The target was a response regulator from Limnoglobus roseus.

Target sequence: MNCPLRVLCVDDNQDAAVSTAEMLALEGFDARACHDGDTALRVAAEFHPDVCLLDLSMPGMNGVKLGRRLRAELPGPVRVIVVTAMWDVGSKMATKNAGFDGHLVKPVDPDRLVSVLKGEDASDPANPGTLPVCDP

Starting nanobody, numbered sequentially along the chain: QVQLQESGGGLVQPGGSLRLSCAASGSSLTFLVAGWYRQTPGNQRELVATIYPSGYADYADSLKGRFTISRENAENTVYLQMNSLKPEDTAIYYCKYYIRAGGRRATSYWGQGTQVTVSS

Backbone model:
Amino acid sequence: MNCPLRVLCVDDNQDAAVSTAEMLALEGFDARACHDGDTALRVAAEFHPDVCLLDLSMPGMNGVKLGRRLRAELPGPVRVIVVTAMWDVGSKMATKNAGFDGHLVKPVDPDRLVSVLKGEDASDPANPGTLPVCDP
Amino acid sequence: QVQLQESGGGLVQPGGSLRLSCAASGSSLTFLVAGWYRQTPGNQRELVATIYPSGYADYADSLKGRFTISRENAENTVYLQMNSLKPEDTAIYYCKYYIRAGGRRATSYWGQGTQVTVSS
Repeated sequence: MNCPLRVLCVDDNQDAAVSTAEMLALEGFDARACHDGDTALRVAAEFHPDVCLLDLSMPGMNGVKLGRRLRAELPGPVRVIVVTAMWDVGSKMATKNAGFDGHLVKPVDPDRLVSVLKGEDASDPANPGTLPVCDP
Repeated sequence: QVQLQESGGGLVQPGGSLRLSCAASGSSLTFLVAGWYRQTPGNQRELVATIYPSGYADYADSLKGRFTISRENAENTVYLQMNSLKPEDTAIYYCKYYIRAGGRRATSYWGQGTQVTVSS
């Protein structure tokens, strides 16, 4: 039995996070929504997401800081994809320097989002099929 | 199968308004996301606005306040209300539905496009 990919959606706009998580759930993902960094860290410790979608421009703990902490504090591999309202050099450099797995600009095309989450190039040698492990 | 019917484009003066509509028809449709895109000559299609089943809408930052995406309660129809139109809004506008038909994986369906021309 395949387990669904676990996705944590973090955005200080609760409607954005919830709507994205609901759409992903209809696509067969196991998706949850959070609206701040502290809650996201707490939820992630229990949920063990495979992928985190982090809004970059959150008050308090921004998405770059949150992404670094998620990778440092979670016991297994996690993909971090940052989402921002605007494309700018500072955001791009911060994402690249943190070594995050992707960067999307709002509004996000749903085909693009789903493709990125599934690792569209699963046959790509650079992406050797790191599938989630089901916990019984 | 799934068919999209776009309407509402045309010629309008700067400062004017237009309302685009896009109706999806088909059986067993589950609406996931709809959006409006636009394309000017020589450029890639640009996502203008999206709307989710919850009613949450998101917009390209440069268009906030002038364009409003909405959906009809009882139908698979989305609208784009475009106000305070400027010549740079001249483009072919496409609707796109990301929907599940029957029990199959969701997929995208594109409209044929409708021309919006803003000129004095």

All structures and outcomes described here were predicted by a structural model and have not been verified by experiment.

The first mutant carried Tyr52Ser in the binder's CDR2, where the tyrosine had rested against Ser19 and Met23 of a target helix. Predicted binding was weaker than for the starting design, which remained the parent. The serine formed a hydrogen bond to Ser19 but lost Met23, suggesting that a small polar group could not replace the ring's broad contact.

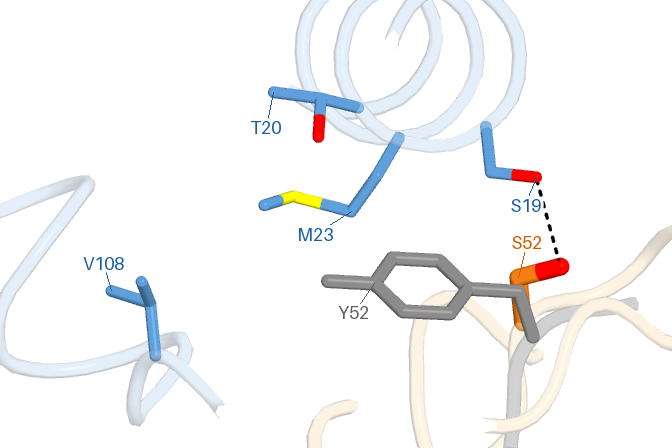
Tyr52Ser, with the old side chain in gray, the new one in orange, and target Ser19, Thr20, Met23 and Val108 in blue. Each close-up shows one of several predicted models, with close polar atoms joined by dashes; the discussion ignores those that don't recur across predictions.

Thr50Tyr + Arg100Tyr changed a CDR2 threonine that grazed target Pro107 and Val108, and a CDR3 arginine hydrogen-bonded to the backbone of target Leu26. This mutant was a poorer predicted binder. Yet Tyr50 lay against target Val108, Asp109 and Pro110 and hydrogen-bonded to Asp109, while Tyr100 kept the backbone bond and added packing against Leu26. These contacts did not explain the loss.

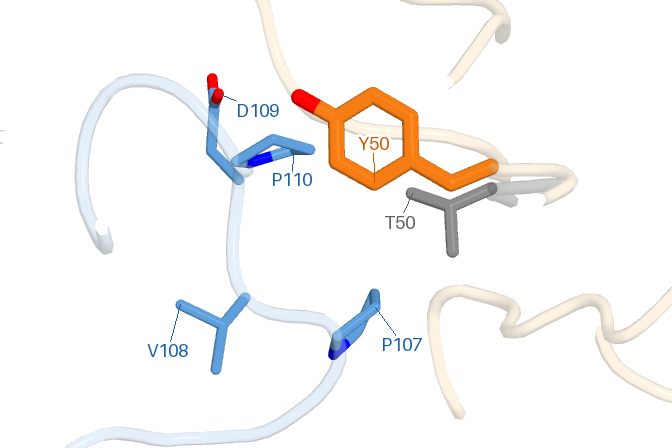
Thr50Tyr beside target Pro107, Val108, Asp109 and Pro110.

Tyr56Gln replaced a CDR2 ring that covered the helical target residues Asp15, Ala16 and Ser19. The result was a large predicted loss. Glutamine only brushed target Asn13, binder Tyr52 lost target Met23, and binder Tyr98 lost its hydrogen bond to target Glu27. The ring at 56 probably helped to seat the whole nanobody.

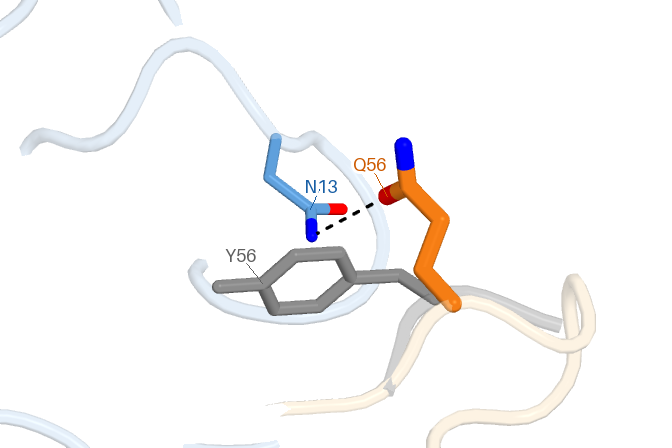
Tyr56Gln near target Asn13, with the parent superimposed on the mutant's pose.

In CDR3, Tyr98Ser removed a side chain that hydrogen-bonded to target Glu27 and packed against Glu27, Pro110, Asp111 and Val114. Predicted binding was weaker. Serine scarcely reached Asp111 and seemed too short to span this surface. A new contact between binder Leu47 and target Val108 did not compensate.

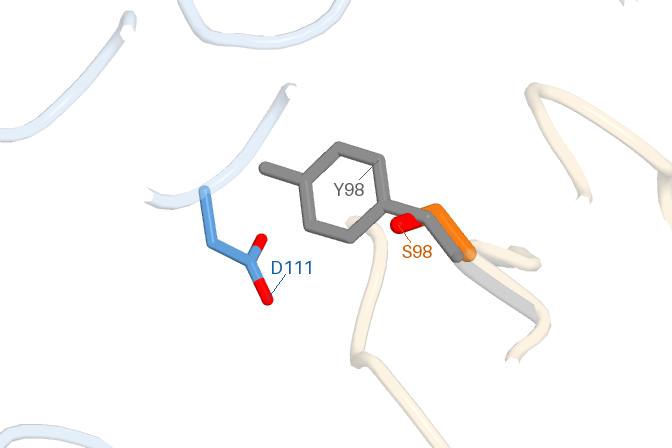
Tyr98Ser near target Asp111, with the parent superimposed on the mutant's pose.

Tyr56Arg + Ser108Asn altered both the ring over target Asp15, Ala16 and Ser19 and a CDR3 serine hydrogen-bonded to target Asp111. The mutant was a far poorer predicted binder. It could not be placed reliably on the target, so its contacts were unknown. Loss of the ring was a plausible cause, given Tyr56Gln, although Asn108 may have contributed.

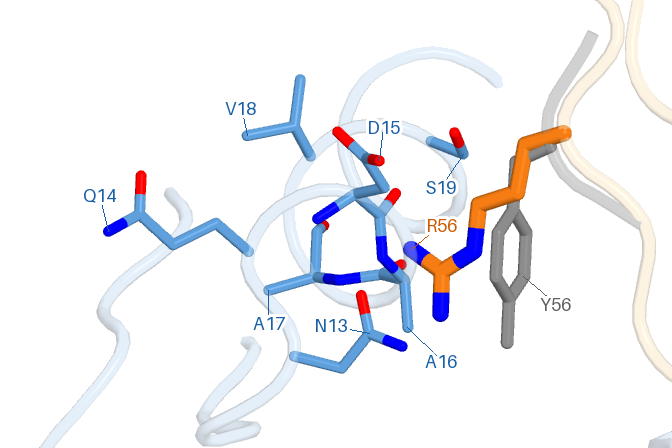
Tyr56Arg overlaid on the parent's pose, beside target residues Asn13 through Ser19.

Asp58Ala trimmed an acidic CDR2 residue that lay against Pro107 in a target loop. Predicted binding was stronger, and this mutant became the parent. Alanine kept the Pro107 contact, while binder Leu47, Thr50 and Asp61 gained packing against target Val108, Pro107 and Met86, respectively. Binder Leu32 lost target Glu27, and binder Tyr52 lost target Met23. A methyl group probably suited the nonpolar proline ring better than a carboxylate, which is costly to remove from water.

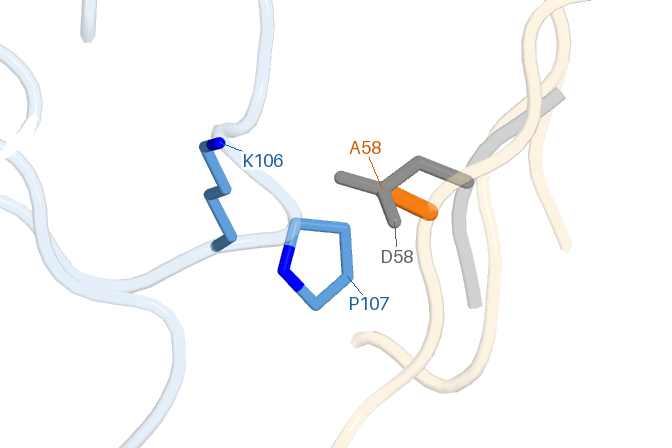
Asp58Ala beside target Lys106 and Pro107.

Tyr56Ile + Tyr98Phe replaced the ring on target Asp15, Ala16 and Ser19 and removed the hydroxyl from the ring on target Glu27, Pro110 and Asp111. A large predicted loss followed, with no dependable model of the complex. Branched isoleucine may have been a poor substitute for a flat ring, and phenylalanine cannot make the hydrogen bond to Glu27, but the two effects could not be separated.

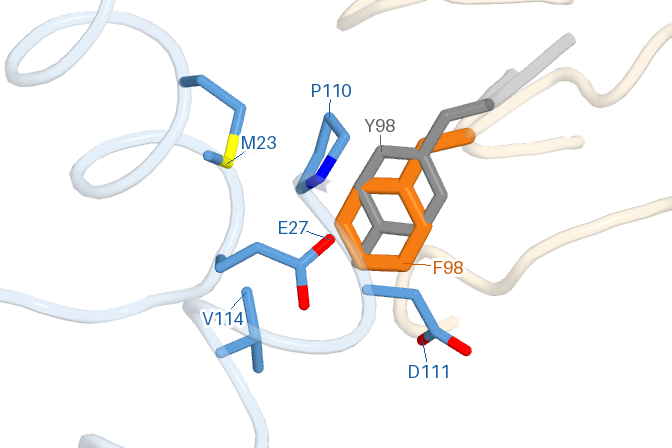
Tyr98Phe among target Met23, Glu27, Pro110, Asp111 and Val114.

Tyr56Asp exchanged the ring over target Asp15, Ala16 and Ser19 for a short acid. Predicted binding was much weaker, and the binder's placement was uncertain. Repulsion from Asp15 was possible, but the missing tyrosine surface better accounted for the shared behavior of mutants with neutral, basic, aliphatic and acidic replacements.

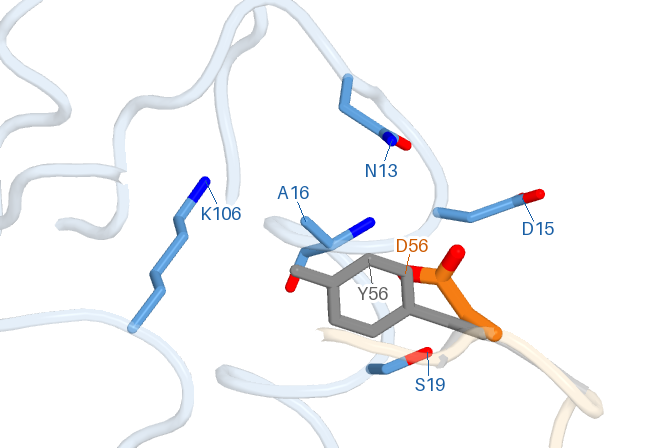
Tyr56Asp overlaid on the parent's pose, near target Asn13, Asp15, Ala16, Ser19 and Lys106.

Ser54Gly + Tyr98Arg changed a CDR2 serine hydrogen-bonded to target Ser19 and the tyrosine on target Glu27, Pro110 and Asp111. Predicted binding was about the same, and the parent was kept. Gly54 merely grazed target Glu22, whereas Arg98 formed salt bridges with Glu27 and Asp111. Elsewhere, packing increased at target Met23 and Glu27 and decreased at Pro107 and Val108, so gains and losses may have canceled.

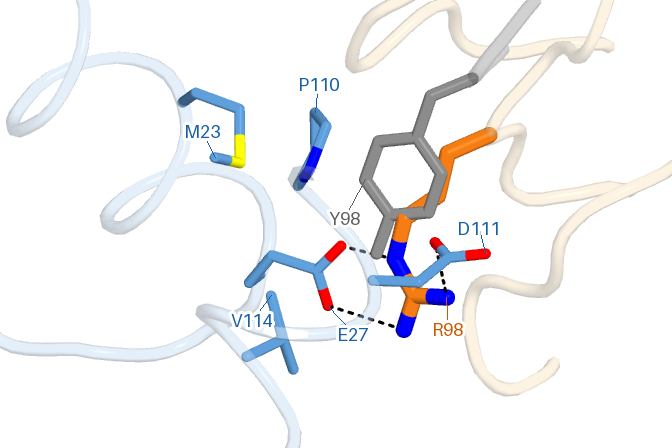
Tyr98Arg among target Met23, Glu27, Pro110, Asp111 and Val114.

Tyr98Leu + Arg100Met replaced the CDR3 side chains that hydrogen-bonded to target Glu27 and the Leu26 backbone. The pair gave a predicted loss. Leu98 made only marginal contact with target Glu27, Pro110 and Asp111, Met100 rested on Leu26 without a hydrogen bond, and binder Thr50 and Asp61 lost their packing. These nonpolar replacements apparently could not make up for the polar contacts, though neither was tested alone.

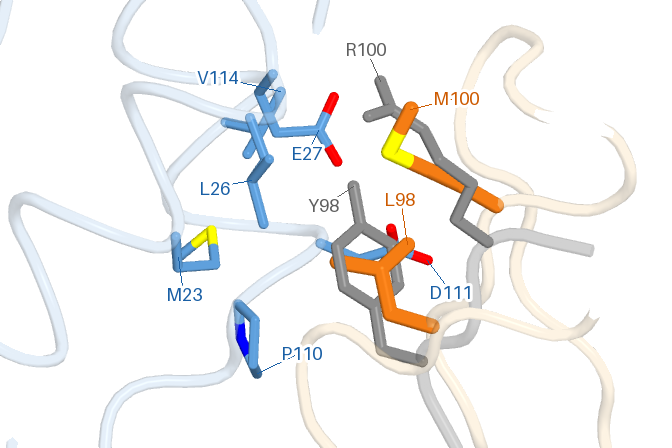
Tyr98Leu + Arg100Met near target Leu26, Glu27, Pro110 and Asp111.

Tyr52Ser was then made in the Asp58Ala parent, where the tyrosine packed only against target Ser19. This time predicted binding was much weaker, and no reliable arrangement of the complex emerged. The ring thus seemed important even without its Met23 contact.

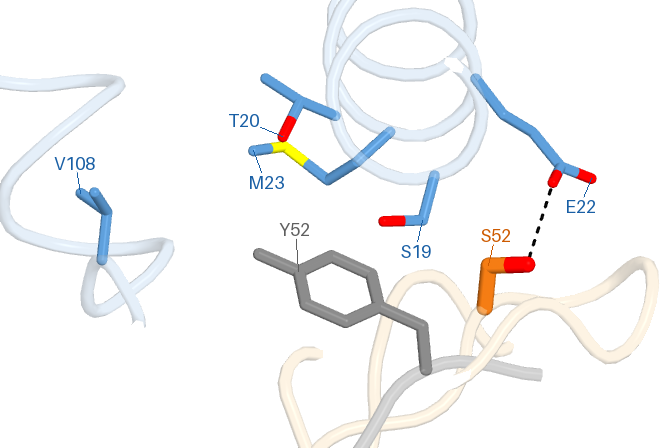
Tyr52Ser near target Ser19, Thr20, Glu22, Met23 and Val108.

Tyr59Leu + Ala106Gly altered two peripheral binder residues: Tyr59 in CDR2 brushed target Lys106 and Pro107, and Ala106 in CDR3 brushed target Glu27. The mutant was a better predicted binder and became the parent. Leu59 still only grazed Pro107, but the Gly106 backbone hydrogen-bonded to Glu27. Binder Leu32 regained Glu27, and binder Val33 reached target Met23. Glycine may have let the backbone approach more closely, although the gain could be assigned only to the pair.

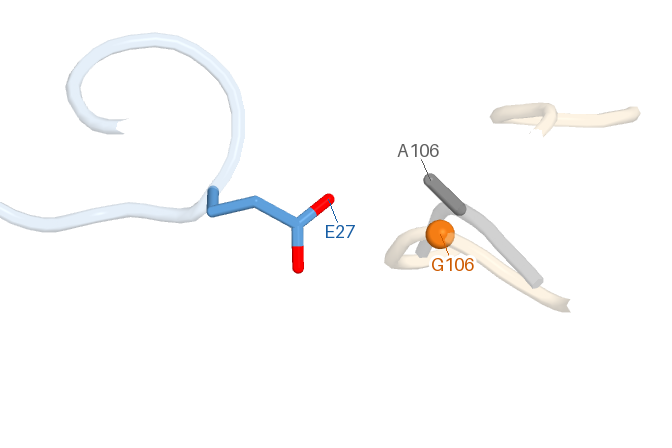
Ala106Gly beside target Glu27.

Leu32Tyr + Gly106Phe enlarged a CDR1 leucine lying on target Leu26 and Glu27 and the glycine bonded to Glu27. Predicted binding was weaker than for the new parent. Tyr32 retained only Leu26, Phe106 traded the backbone bond for packing against Glu27, and binder Val33 lost target Met23. The added bulk probably held the loops away from the helix.

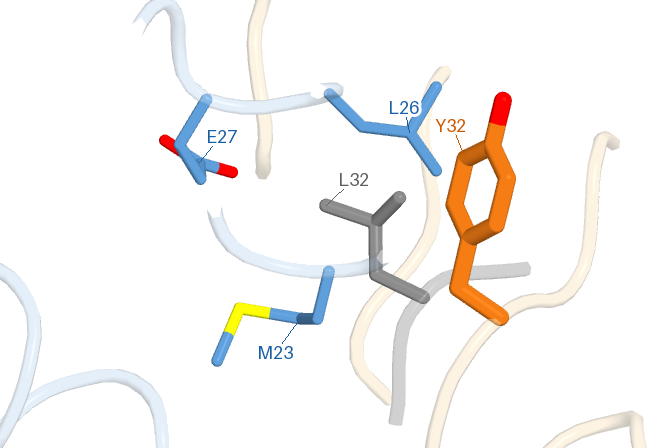
Leu32Tyr beside target Met23, Leu26 and Glu27.

Pro53Ser + Ile99Leu changed residues in CDR2 and CDR3 that had no persistent contact with the target. There was no clear predicted gain or loss, and the parent was retained. Neither new side chain engaged the target, which likely explained the tolerance.

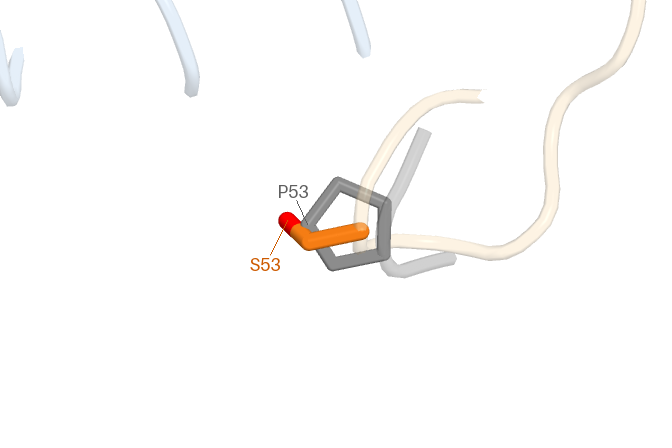
Pro53Ser, with no target residue close enough to be drawn.

Ser54Thr added a methyl group to the CDR2 serine bonded to target Ser19. Predicted binding was essentially unchanged, and the mutation was not carried forward. The threonine hydroxyl made the same hydrogen bond, and the methyl apparently added little.

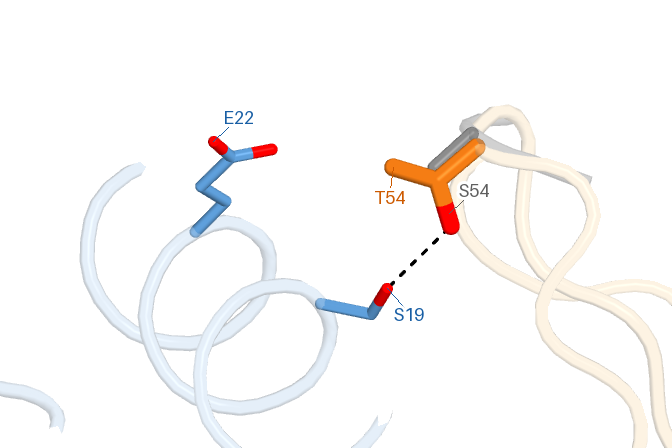
Ser54Thr beside target Ser19 and Glu22.

Tyr98Arg + Gly106His replaced two CDR3 hydrogen-bond partners of target Glu27, of which the tyrosine also touched Pro110 and Asp111. The mutant was a poorer predicted binder. Arg98 again formed salt bridges with Glu27 and Asp111, but His106 leaned on Glu27 without the backbone bond. Other binder residues gained packing at target Leu26, Asp109 and Pro110 and lost it at Pro107 and Met86. Because Arg98 had been tolerated earlier, histidine was the likelier cause, though the backgrounds differed.

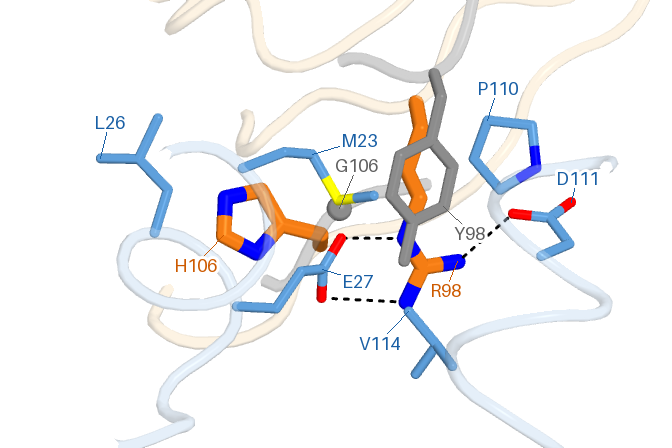
Tyr98Arg + Gly106His near target Met23, Glu27, Pro110 and Asp111.

Gly102Asn added a side chain at a CDR3 position with no lasting target contact. Predicted binding stayed about level, and the parent was kept. Asparagine likewise found no steady partner, and a new contact between binder Leu32 and target Met23 brought no evident benefit.

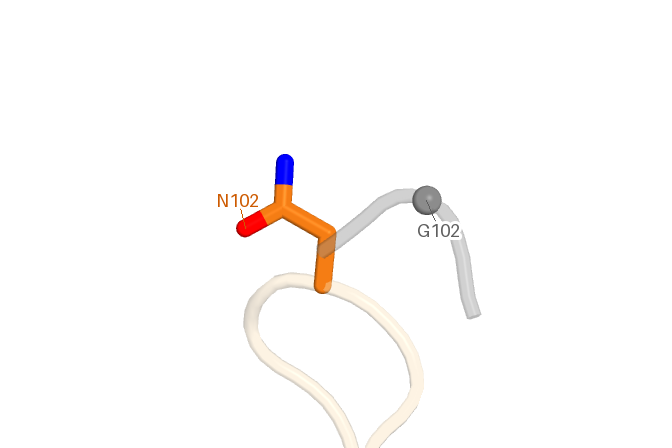
Gly102Asn, with the parent superimposed on the mutant's pose and no target residue near enough to show.

The best design overall was Asp58Ala + Tyr59Leu + Ala106Gly, a better predicted binder than the starting nanobody, with a confidently modeled interface.

Final sequence: QVQLQESGGGLVQPGGSLRLSCAASGSSLTFLVAGWYRQTPGNQRELVATIYPSGYAALADSLKGRFTISRENAENTVYLQMNSLKPEDTAIYYCKYYIRAGGRRGTSYWGQGTQVTVSS

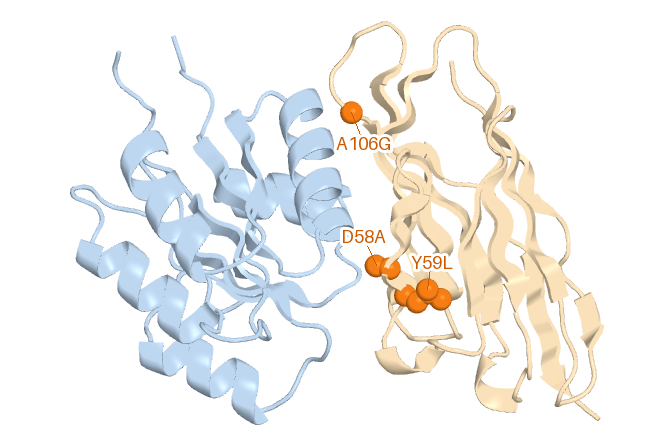
The final complex, with the target in pale blue, the binder in pale orange, and the side chains changed by Asp58Ala + Tyr59Leu + Ala106Gly as orange spheres.

Along the target helix from Asp15 to Glu27, the predictions favored tyrosines at binder positions 56 and 52. Every mutant lacking Tyr56 showed a large predicted loss, although no other aromatic residue was tried there. Serine or threonine at 54 supplied a hydroxyl for target Ser19. Near target Leu26 and Glu27, the preferred binder residues were Leu32, Arg100 and Gly106, with its accessible backbone. Binder position 98 appeared to need reach and a polar tip, provided by tyrosine or, in one pairing, arginine.

Across target Pro107 to Asp111, the predictions favored a small, uncharged alanine at binder position 58, alongside packing from Val33, Leu47 and Thr50. The target's Asp109 and Asp111 were met by salt bridges from binder Lys96 and hydrogen bonds from binder Tyr37 and Ser108, none of which was tested alone. The changes to avoid were removing the rings at 52 and 56, shortening 98 and, on the evidence of paired mutations only, adding bulky rings at 32, 50 or 106. Extra contacts alone did not ensure stronger predicted binding.